# Changing a nanobody's interface with a YlxP-like protein

The target was a small YlxP-like protein from Bacillales bacteria, possibly one domain of a longer chain. Its binding site combined loops with stretches of β-strand.

Target sequence: MIGAVHCECLIYQAQSLKEKRAVLKSITARLKQKLNVSAAEMDYQNLWQRTAISVVTINQEKSIVEKELQAALDMIDQMPEIERTVTEYEWL

Starting nanobody: DVQLVESGGGLVQPGGSLRLSCAASGFTFSDYAVGWFRQAPGKEREFIGGIKLKKGSTYYAVSVKGRFTISRDNSKNTLYLQMNSLRPEDTAVYYCAAIDPYRESSDGNDLYWGQGTLVTVSS

Modelled complex:
Amino acid sequence: MIGAVHCECLIYQAQSLKEKRAVLKSITARLKQKLNVSAAEMDYQNLWQRTAISVVTINQEKSIVEKELQAALDMIDQMPEIERTVTEYEWL
Amino acid sequence: DVQLVESGGGLVQPGGSLRLSCAASGFTFSDYAVGWFRQAPGKEREFIGGIKLKKGSTYYAVSVKGRFTISRDNSKNTLYLQMNSLRPEDTAVYYCAAIDPYRESSDGNDLYWGQGTLVTVSS
């Protein structure tokens, strides 16, 4: 089972693209370190306060995929610098 | 047009309190992420805190957490900053800011700014 979650997020304290990219680097590195996932910014690369992050994982059991993706969302939600606004799941 | 106008700045003694207001026009606060920044002389503008768009919860920078409180009154389209236990290092111009989550500006910056209000903390 392959599962993905697509998130739109706000990073409204960012006053430059450099500051936004530092937040993205921090969250994507933490996700890949703690979880069995791939994570990347998929849209809004030129905007300072807005991003789209996708997280994908694979496992034999759908329940394990669901748990990993929920853990990724929880990690994003724990960061005070970012607010998740739109969330969509995709099953492949 | 979107406009943000800060008020309530002034001179205050160390340990004192001050309440800043930010009146918004041209948009409804509930549709925007809103917050406060400050800029001390010769320094970069610093994020103080804000109100999250979806959750409505407040978030604060470490330098002001526990001393400053952000609130809003949506019926008055006004954002507030209550500052307590003020210190000389809190001396700065304070800016109200908002993000339109649907603005895709060509320069990459979707923050709207007020003109600022000066707070001086001195004996």

On the target, one loop carried Tyr12, Gln13 and Gln15, another ran through Leu47, Trp48 and Gln49 toward Arg50, and a strand presented Glu83 and Thr85. The nanobody's framework and CDR1 met the first loop, CDR3 lay mainly along the second, and CDR2 reached the strand. Numbering is sequential along each chain and follows no antibody scheme.

All structures and binding effects described here were computed, and none was measured. Each mutant was built from and compared with the reference, the best design up to that point.

## K55A+N109F

Predicted affinity decreased sharply with K55A+N109F. In the starting nanobody, Lys55 made a backbone hydrogen bond to target Glu83, while Asn109 rested against target Trp48 and hydrogen-bonded to Gln49. Phenylalanine cannot replace that side-chain bond, but the mutant could not be placed reliably and neither change can be singled out.

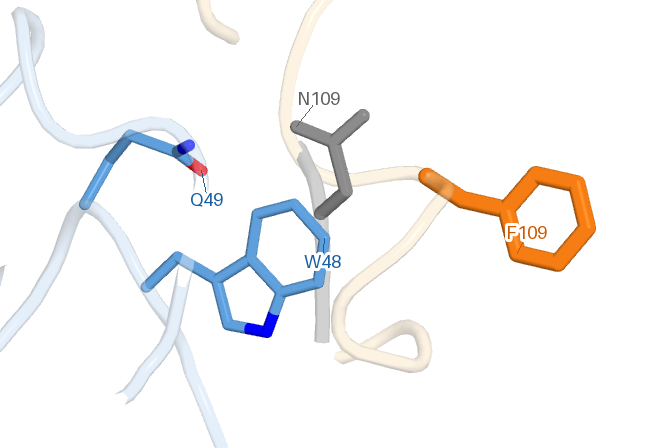
N109F near target Trp48 and Gln49, with the mutant laid onto the earlier pose (old side chain gray, new one orange, target residues blue). Throughout, dashed lines are the polar contacts of just the one model drawn; the discussion ignores those that don't recur across predictions.

## E104Y+L111K

E104Y+L111K improved predicted binding and became the reference. Nanobody Glu104 had touched target Leu47 and formed a salt bridge with Arg50. Tyrosine gave up the charge pairing but lay against both, also packing against and hydrogen-bonding to target Tyr44.

Nanobody Leu111 had leaned on target Gln49, whereas lysine lay along target Tyr12 and hydrogen-bonded to the backbone of Tyr12 and Ala14. The broad ring and the long hydrogen-bond donor may both have helped.

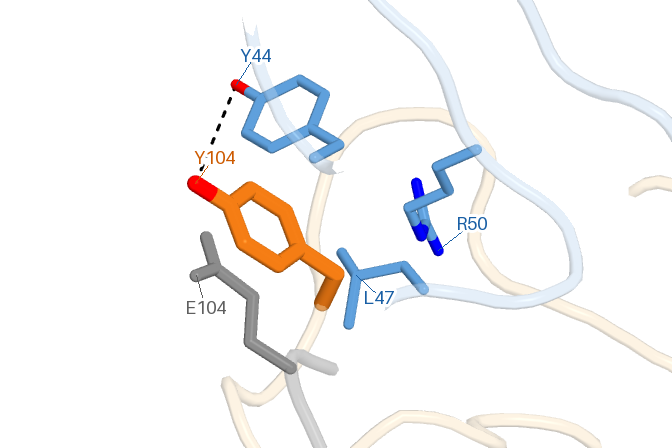
E104Y with target Tyr44, Leu47 and Arg50.

## P101Y+Y104F

With P101Y+Y104F, predicted binding was greatly reduced. The backbone of nanobody Pro101 had hydrogen-bonded to target Arg50, and its ring may have shaped CDR3. Phenylalanine at 104 also lacked the hydroxyl that bonded to target Tyr44. Without a dependable model of the complex, both explanations remained tentative.

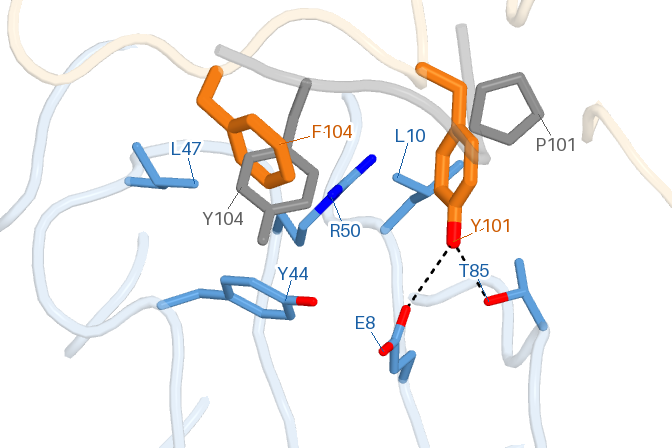
P101Y+Y104F among target Glu8, Leu10, Tyr44, Leu47, Arg50 and Thr85.

## L53K+Y104W

L53K+Y104W caused a large decrease in predicted affinity and left the binding mode uncertain. Nanobody Leu53 had bonded to target Glu83 through its backbone, and Tyr104 had fitted against target Tyr44, Leu47 and Arg50. Tryptophan may have been too bulky there, or another lysine unwelcome in an already positive CDR2.

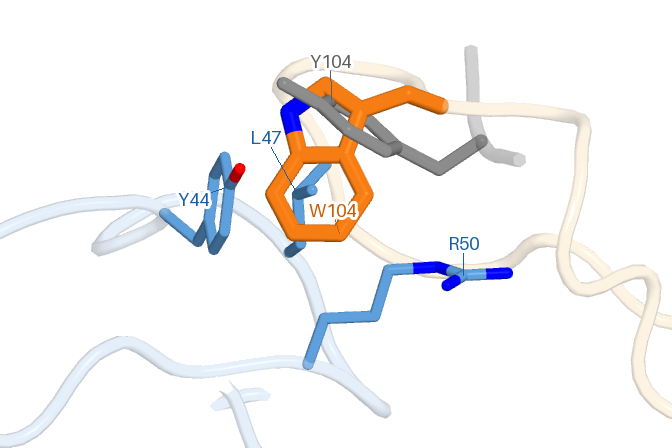
Y104W laid onto the earlier pose, beside target Tyr44, Leu47 and Arg50.

## N109I

N109I alone strongly reduced predicted binding. Isoleucine removed the nanobody amide that had hydrogen-bonded to target Gln49 next to Trp48, and no convincing complex emerged. Together with the earlier phenylalanine mutant, this suggested that the position needs a compact polar side chain.

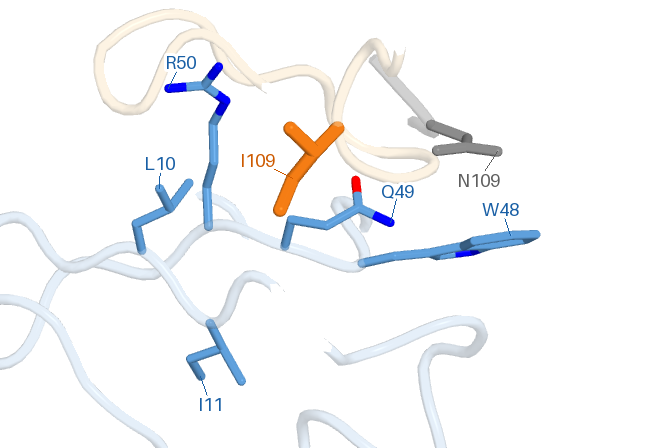
N109I laid onto the earlier pose, near target Trp48, Gln49 and Arg50.

## D100Y+Y102L

Predicted affinity fell steeply for D100Y+Y102L. In the reference, nanobody Asp100 made a backbone hydrogen bond to target Arg50, and Tyr102 covered target Thr85 and Val86. Altered loop shape or loss of that aromatic surface could have mattered, though the new contacts could not be established.

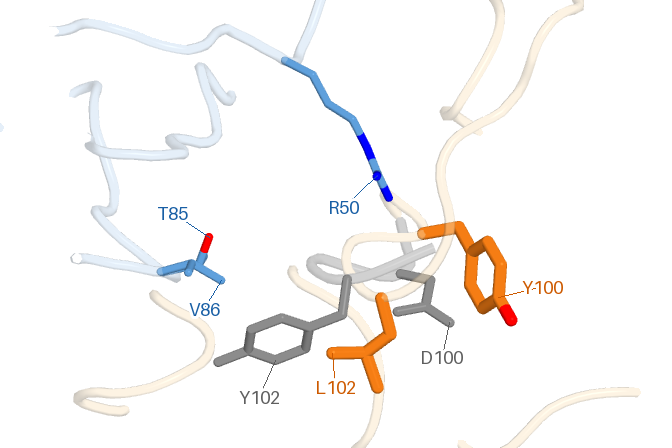
D100Y+Y102L with target Arg50, Thr85 and Val86.

## K52R+D100Q

K52R+D100Q greatly reduced predicted binding. Nanobody Lys52 had hydrogen-bonded to the target backbone at Met79, Pro80 and Ile82. Arginine keeps the charge, but its flat, wide tip may not suit a site fitted to lysine. The pose was unreliable, and D100Q could equally have been responsible.

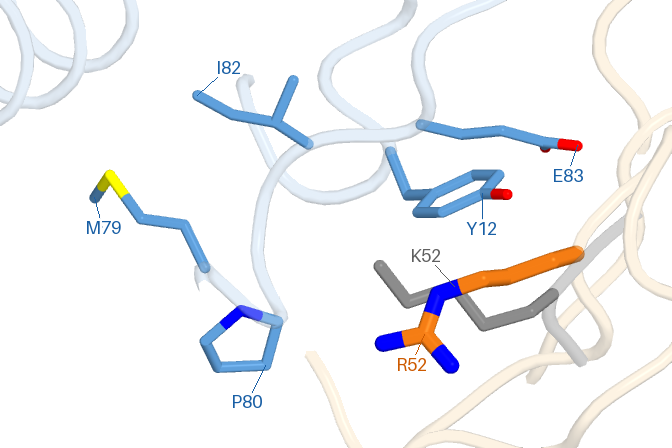
K52R beside target Tyr12, Met79, Pro80, Ile82 and Glu83.

## Y59V+D100F

A large drop in predicted affinity followed Y59V+D100F. Nanobody Tyr59 had only grazed target Tyr12 and Pro80, so suspicion fell more on replacing Asp100, whose backbone held target Arg50. There was no trustworthy structure to check this against.

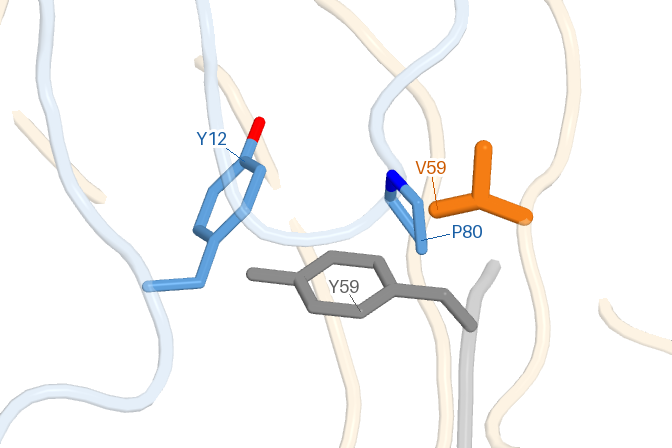
Y59V near target Tyr12 and Pro80.

## D110Y

Predicted affinity decreased with D110Y. Nanobody Asp110 had formed a salt bridge with target Arg50, whereas tyrosine lay against target Gln49 and hydrogen-bonded to the Tyr12 backbone. Target Tyr12 also changed partners, leaving nanobody Gly35, Phe37 and Ala97 for Lys52 and Leu53. The new contacts apparently did not repay those losses.

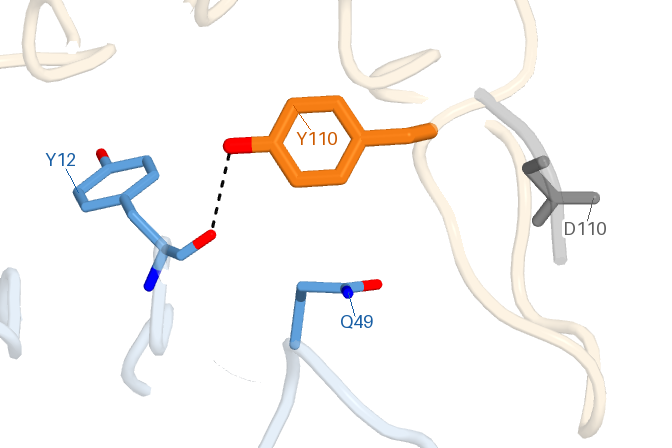
D110Y with target Tyr12 and Gln49, the old nanobody laid onto the new pose.

## G35A+D100N

G35A+D100N sharply lowered predicted affinity, leaving no clear binding mode. Nanobody Gly35 and Asp100 had made backbone hydrogen bonds to target Tyr12 and Arg50, respectively. Even a methyl group might crowd Tyr12, while asparagine removed a charge that may have supported CDR3.

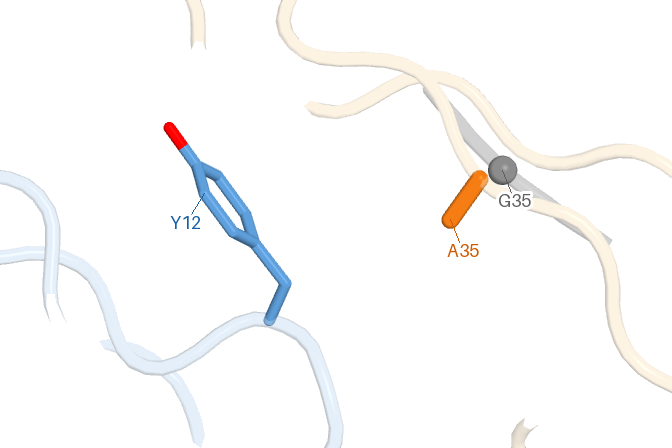
G35A beside target Tyr12.

## D100Q

On its own, D100Q greatly reduced predicted binding, so it could account for the result of K52R+D100Q. The mutant had no reliable pose. Contacts alone did not explain the loss, since nanobody Asp100 bonded to target Arg50 through its backbone. Its short, acidic side chain may have organized the loop, which would fit every replacement tried there.

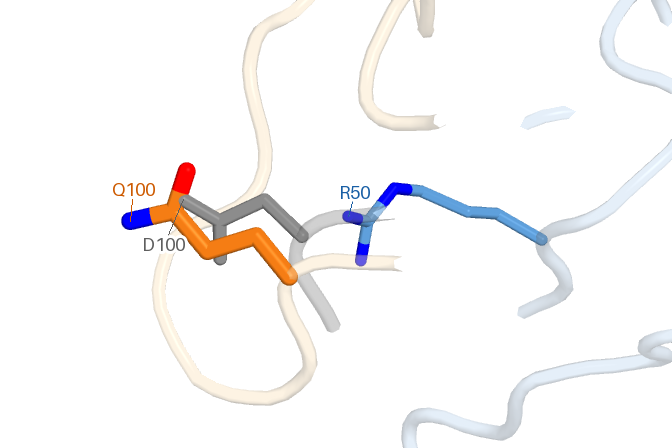
D100Q beside target Arg50.

## Y102H+Y104V

Predicted binding was reduced by Y102H+Y104V. Nanobody His102 no longer covered target Thr85 and Val86 and merely brushed Arg50. Val104 still touched target Tyr44, Leu47 and Arg50 but lacked the hydrogen bond. The smaller side chains probably buried less of this surface.

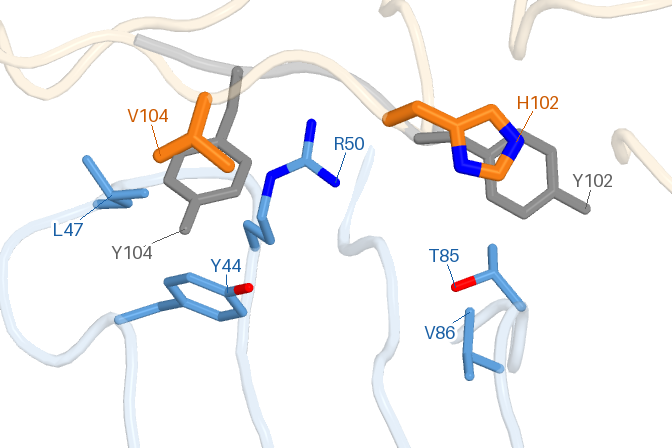
Y102H+Y104V with target Tyr44, Leu47, Arg50, Thr85 and Val86.

## L53A

L53A increased predicted affinity and joined E104Y+L111K in the reference. Alanine kept the backbone hydrogen bond to target Glu83, which did not require leucine's bulk. Elsewhere, nanobody Pro101 gained contact with target Leu10, and Gly108 and Lys111 bonded to target Gln49, although some packing against Gln49 and Leu47 was lost. Trimming the side chain may have let the interface settle better.

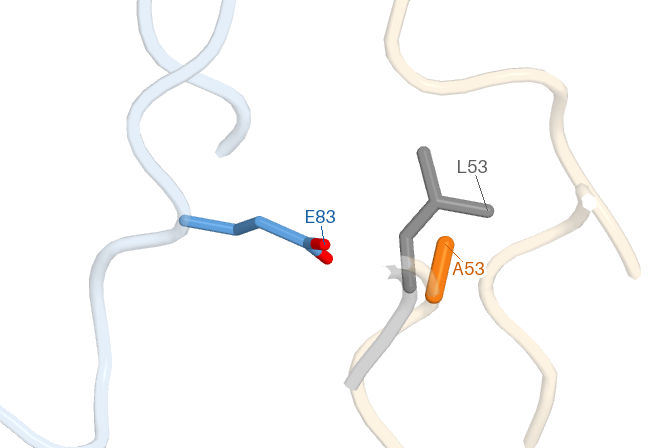
L53A beside target Glu83.

## K111M

K111M decreased predicted affinity. Nanobody Lys111 had hydrogen-bonded to target Gln49 and the Tyr12 backbone, while methionine kept only the packing against Gln49. Target Tyr12 again shifted from nanobody Gly35, Phe37 and Ala97 toward CDR2. Since methionine has a similar reach, the missing polar tip was the likely cause.

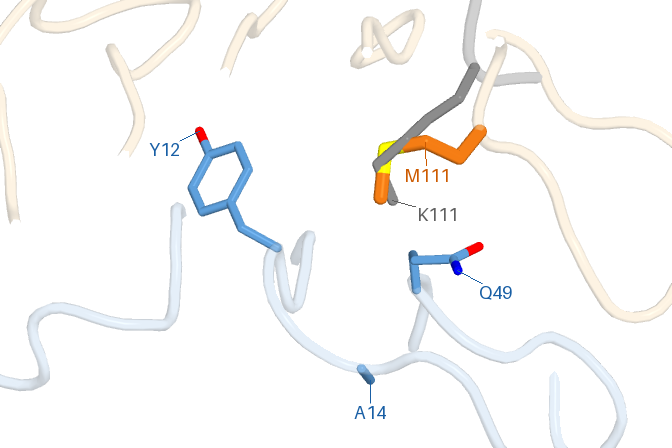
K111M with target Tyr12, Ala14 and Gln49.

## A33P

Predicted binding was much reduced with A33P. Proline kept the contact that nanobody Ala33 made with target Tyr12 and added Leu10. However, nanobody Gly35 and Phe37 lost hold of Tyr12, and Arg45 lost a hydrogen bond to target Gln15. Proline's constrained backbone may have distorted the surface around Tyr12.

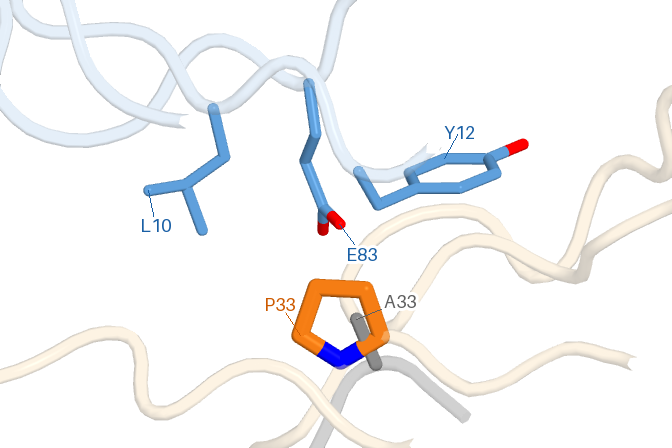
A33P near target Leu10, Tyr12 and Glu83.

## G35Y+D110E

For G35Y+D110E, predicted affinity dropped steeply and the complex was poorly defined. A ring at nanobody position 35 could have blocked target Tyr12, which had bonded to the glycine backbone. Glutamate at 110 preserved the charge, but its extra length may have strained the salt bridge to target Arg50.

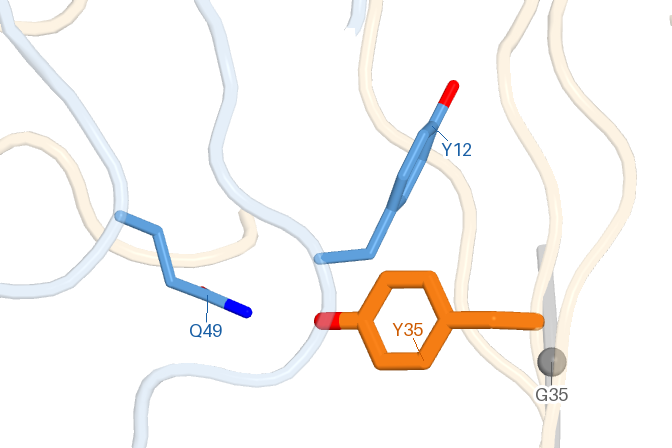
G35Y with target Tyr12 and Gln49.

## G35F+G108L

G35F+G108L severely reduced predicted binding. Both nanobody glycines had made backbone hydrogen bonds, Gly35 to target Tyr12 and Gly108 to target Gln49. Bulky side chains plausibly prevented such close approach, though no firm pose was available to show it.

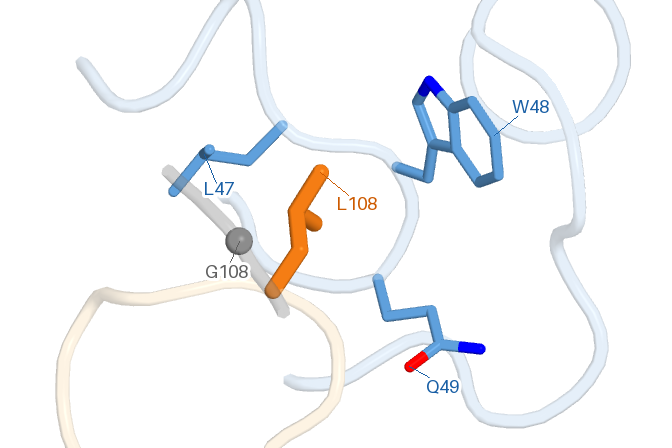
G108L beside target Leu47, Trp48 and Gln49.

## I99L+K111H

Predicted affinity increased with I99L+K111H, and both changes were kept. Nanobody Leu99 still lay against target Leu10 and Tyr12 but touched Gln49 in place of Arg50. His111 preserved lysine's packing and hydrogen bonds at target Tyr12 and Gln49, perhaps benefiting from being less flexible.

The framework gained packing against target Gln13 and Gln15, while nanobody Tyr104 lost its hydrogen bond to target Tyr44. Neither change was tested alone, so the credit could not be divided.

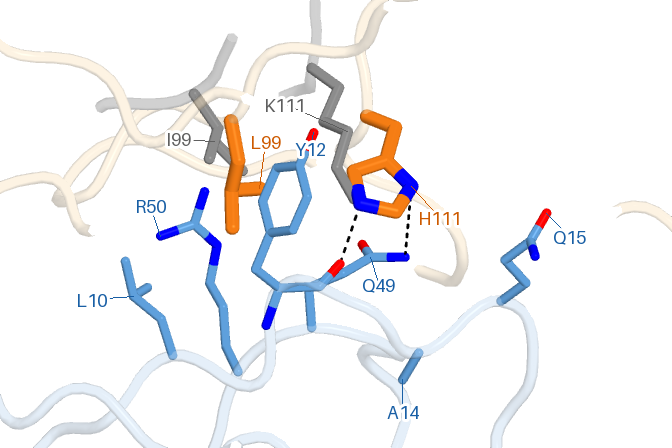
I99L+K111H among target Leu10, Tyr12, Ala14, Gln15, Gln49 and Arg50.

## Y104E+S106P

Y104E+S106P produced a large decrease in predicted affinity. Nanobody Glu104 regained its salt bridge with target Arg50 but lost contact with Tyr44, and nanobody Asp110 lost its own bridge to Arg50, suggesting that the acids competed. Nanobody Ser106 had only skimmed target Leu47. Proline there made no lasting contact and may have bent the loop unfavorably.

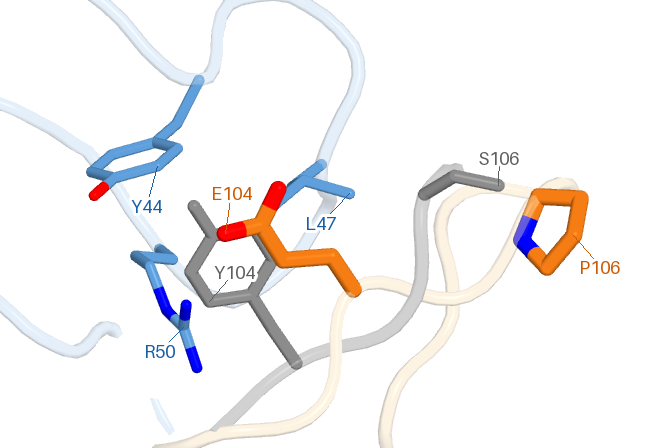
Y104E+S106P with target Tyr44, Leu47 and Arg50.

## The final design: L53A+I99L+E104Y+L111H

The best design carried L53A+I99L+E104Y+L111H. Its predicted binding was greatly improved over the start, and its interface was modelled with confidence.

Final nanobody: DVQLVESGGGLVQPGGSLRLSCAASGFTFSDYAVGWFRQAPGKEREFIGGIKAKKGSTYYAVSVKGRFTISRDNSKNTLYLQMNSLRPEDTAVYYCAALDPYRYSSDGNDHYWGQGTLVTVSS

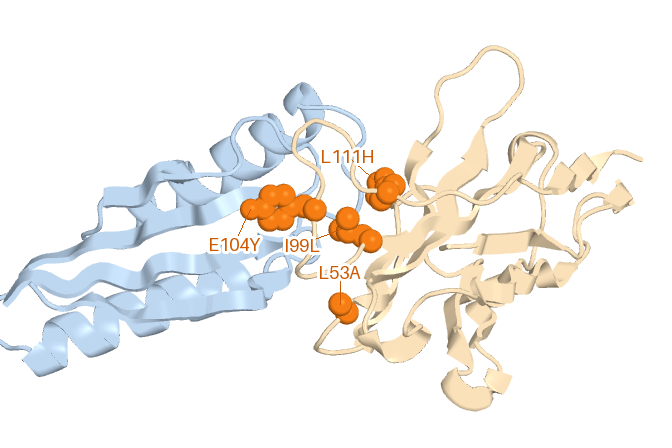
The final complex, with the target pale blue, the nanobody pale orange and side chains that differ from the start as orange spheres.

## What this target wants from a binder

The predictions favored a snug seat for target Tyr12, formed by nanobody Ala33, Gly35, Phe37, Phe47, Ala97 and an aliphatic residue at 99. Beside it, they preferred a hydrogen-bonding histidine or lysine at nanobody position 111, while framework Arg45 held target Gln15.

Along target Trp48, Gln49 and Arg50, they favored short polar side chains in CDR3, namely Asp100, Asn109 and Asp110, with Pro101 and Gly108 supplying backbone bonds. Tyrosines at nanobody positions 102 and 104 covered the surfaces around target Val86 and Tyr44. Near target Glu83, CDR2 relied largely on backbone hydrogen bonds and Lys52, and a small residue was preferred at 53.

The predictions argued against replacing nanobody Asp100 or Asp110, putting proline at 33, or placing nonpolar side chains at 109 or 111. Bulk at 35 or 108 and replacements for Tyr104 also looked unfavorable, although that evidence came only from paired changes.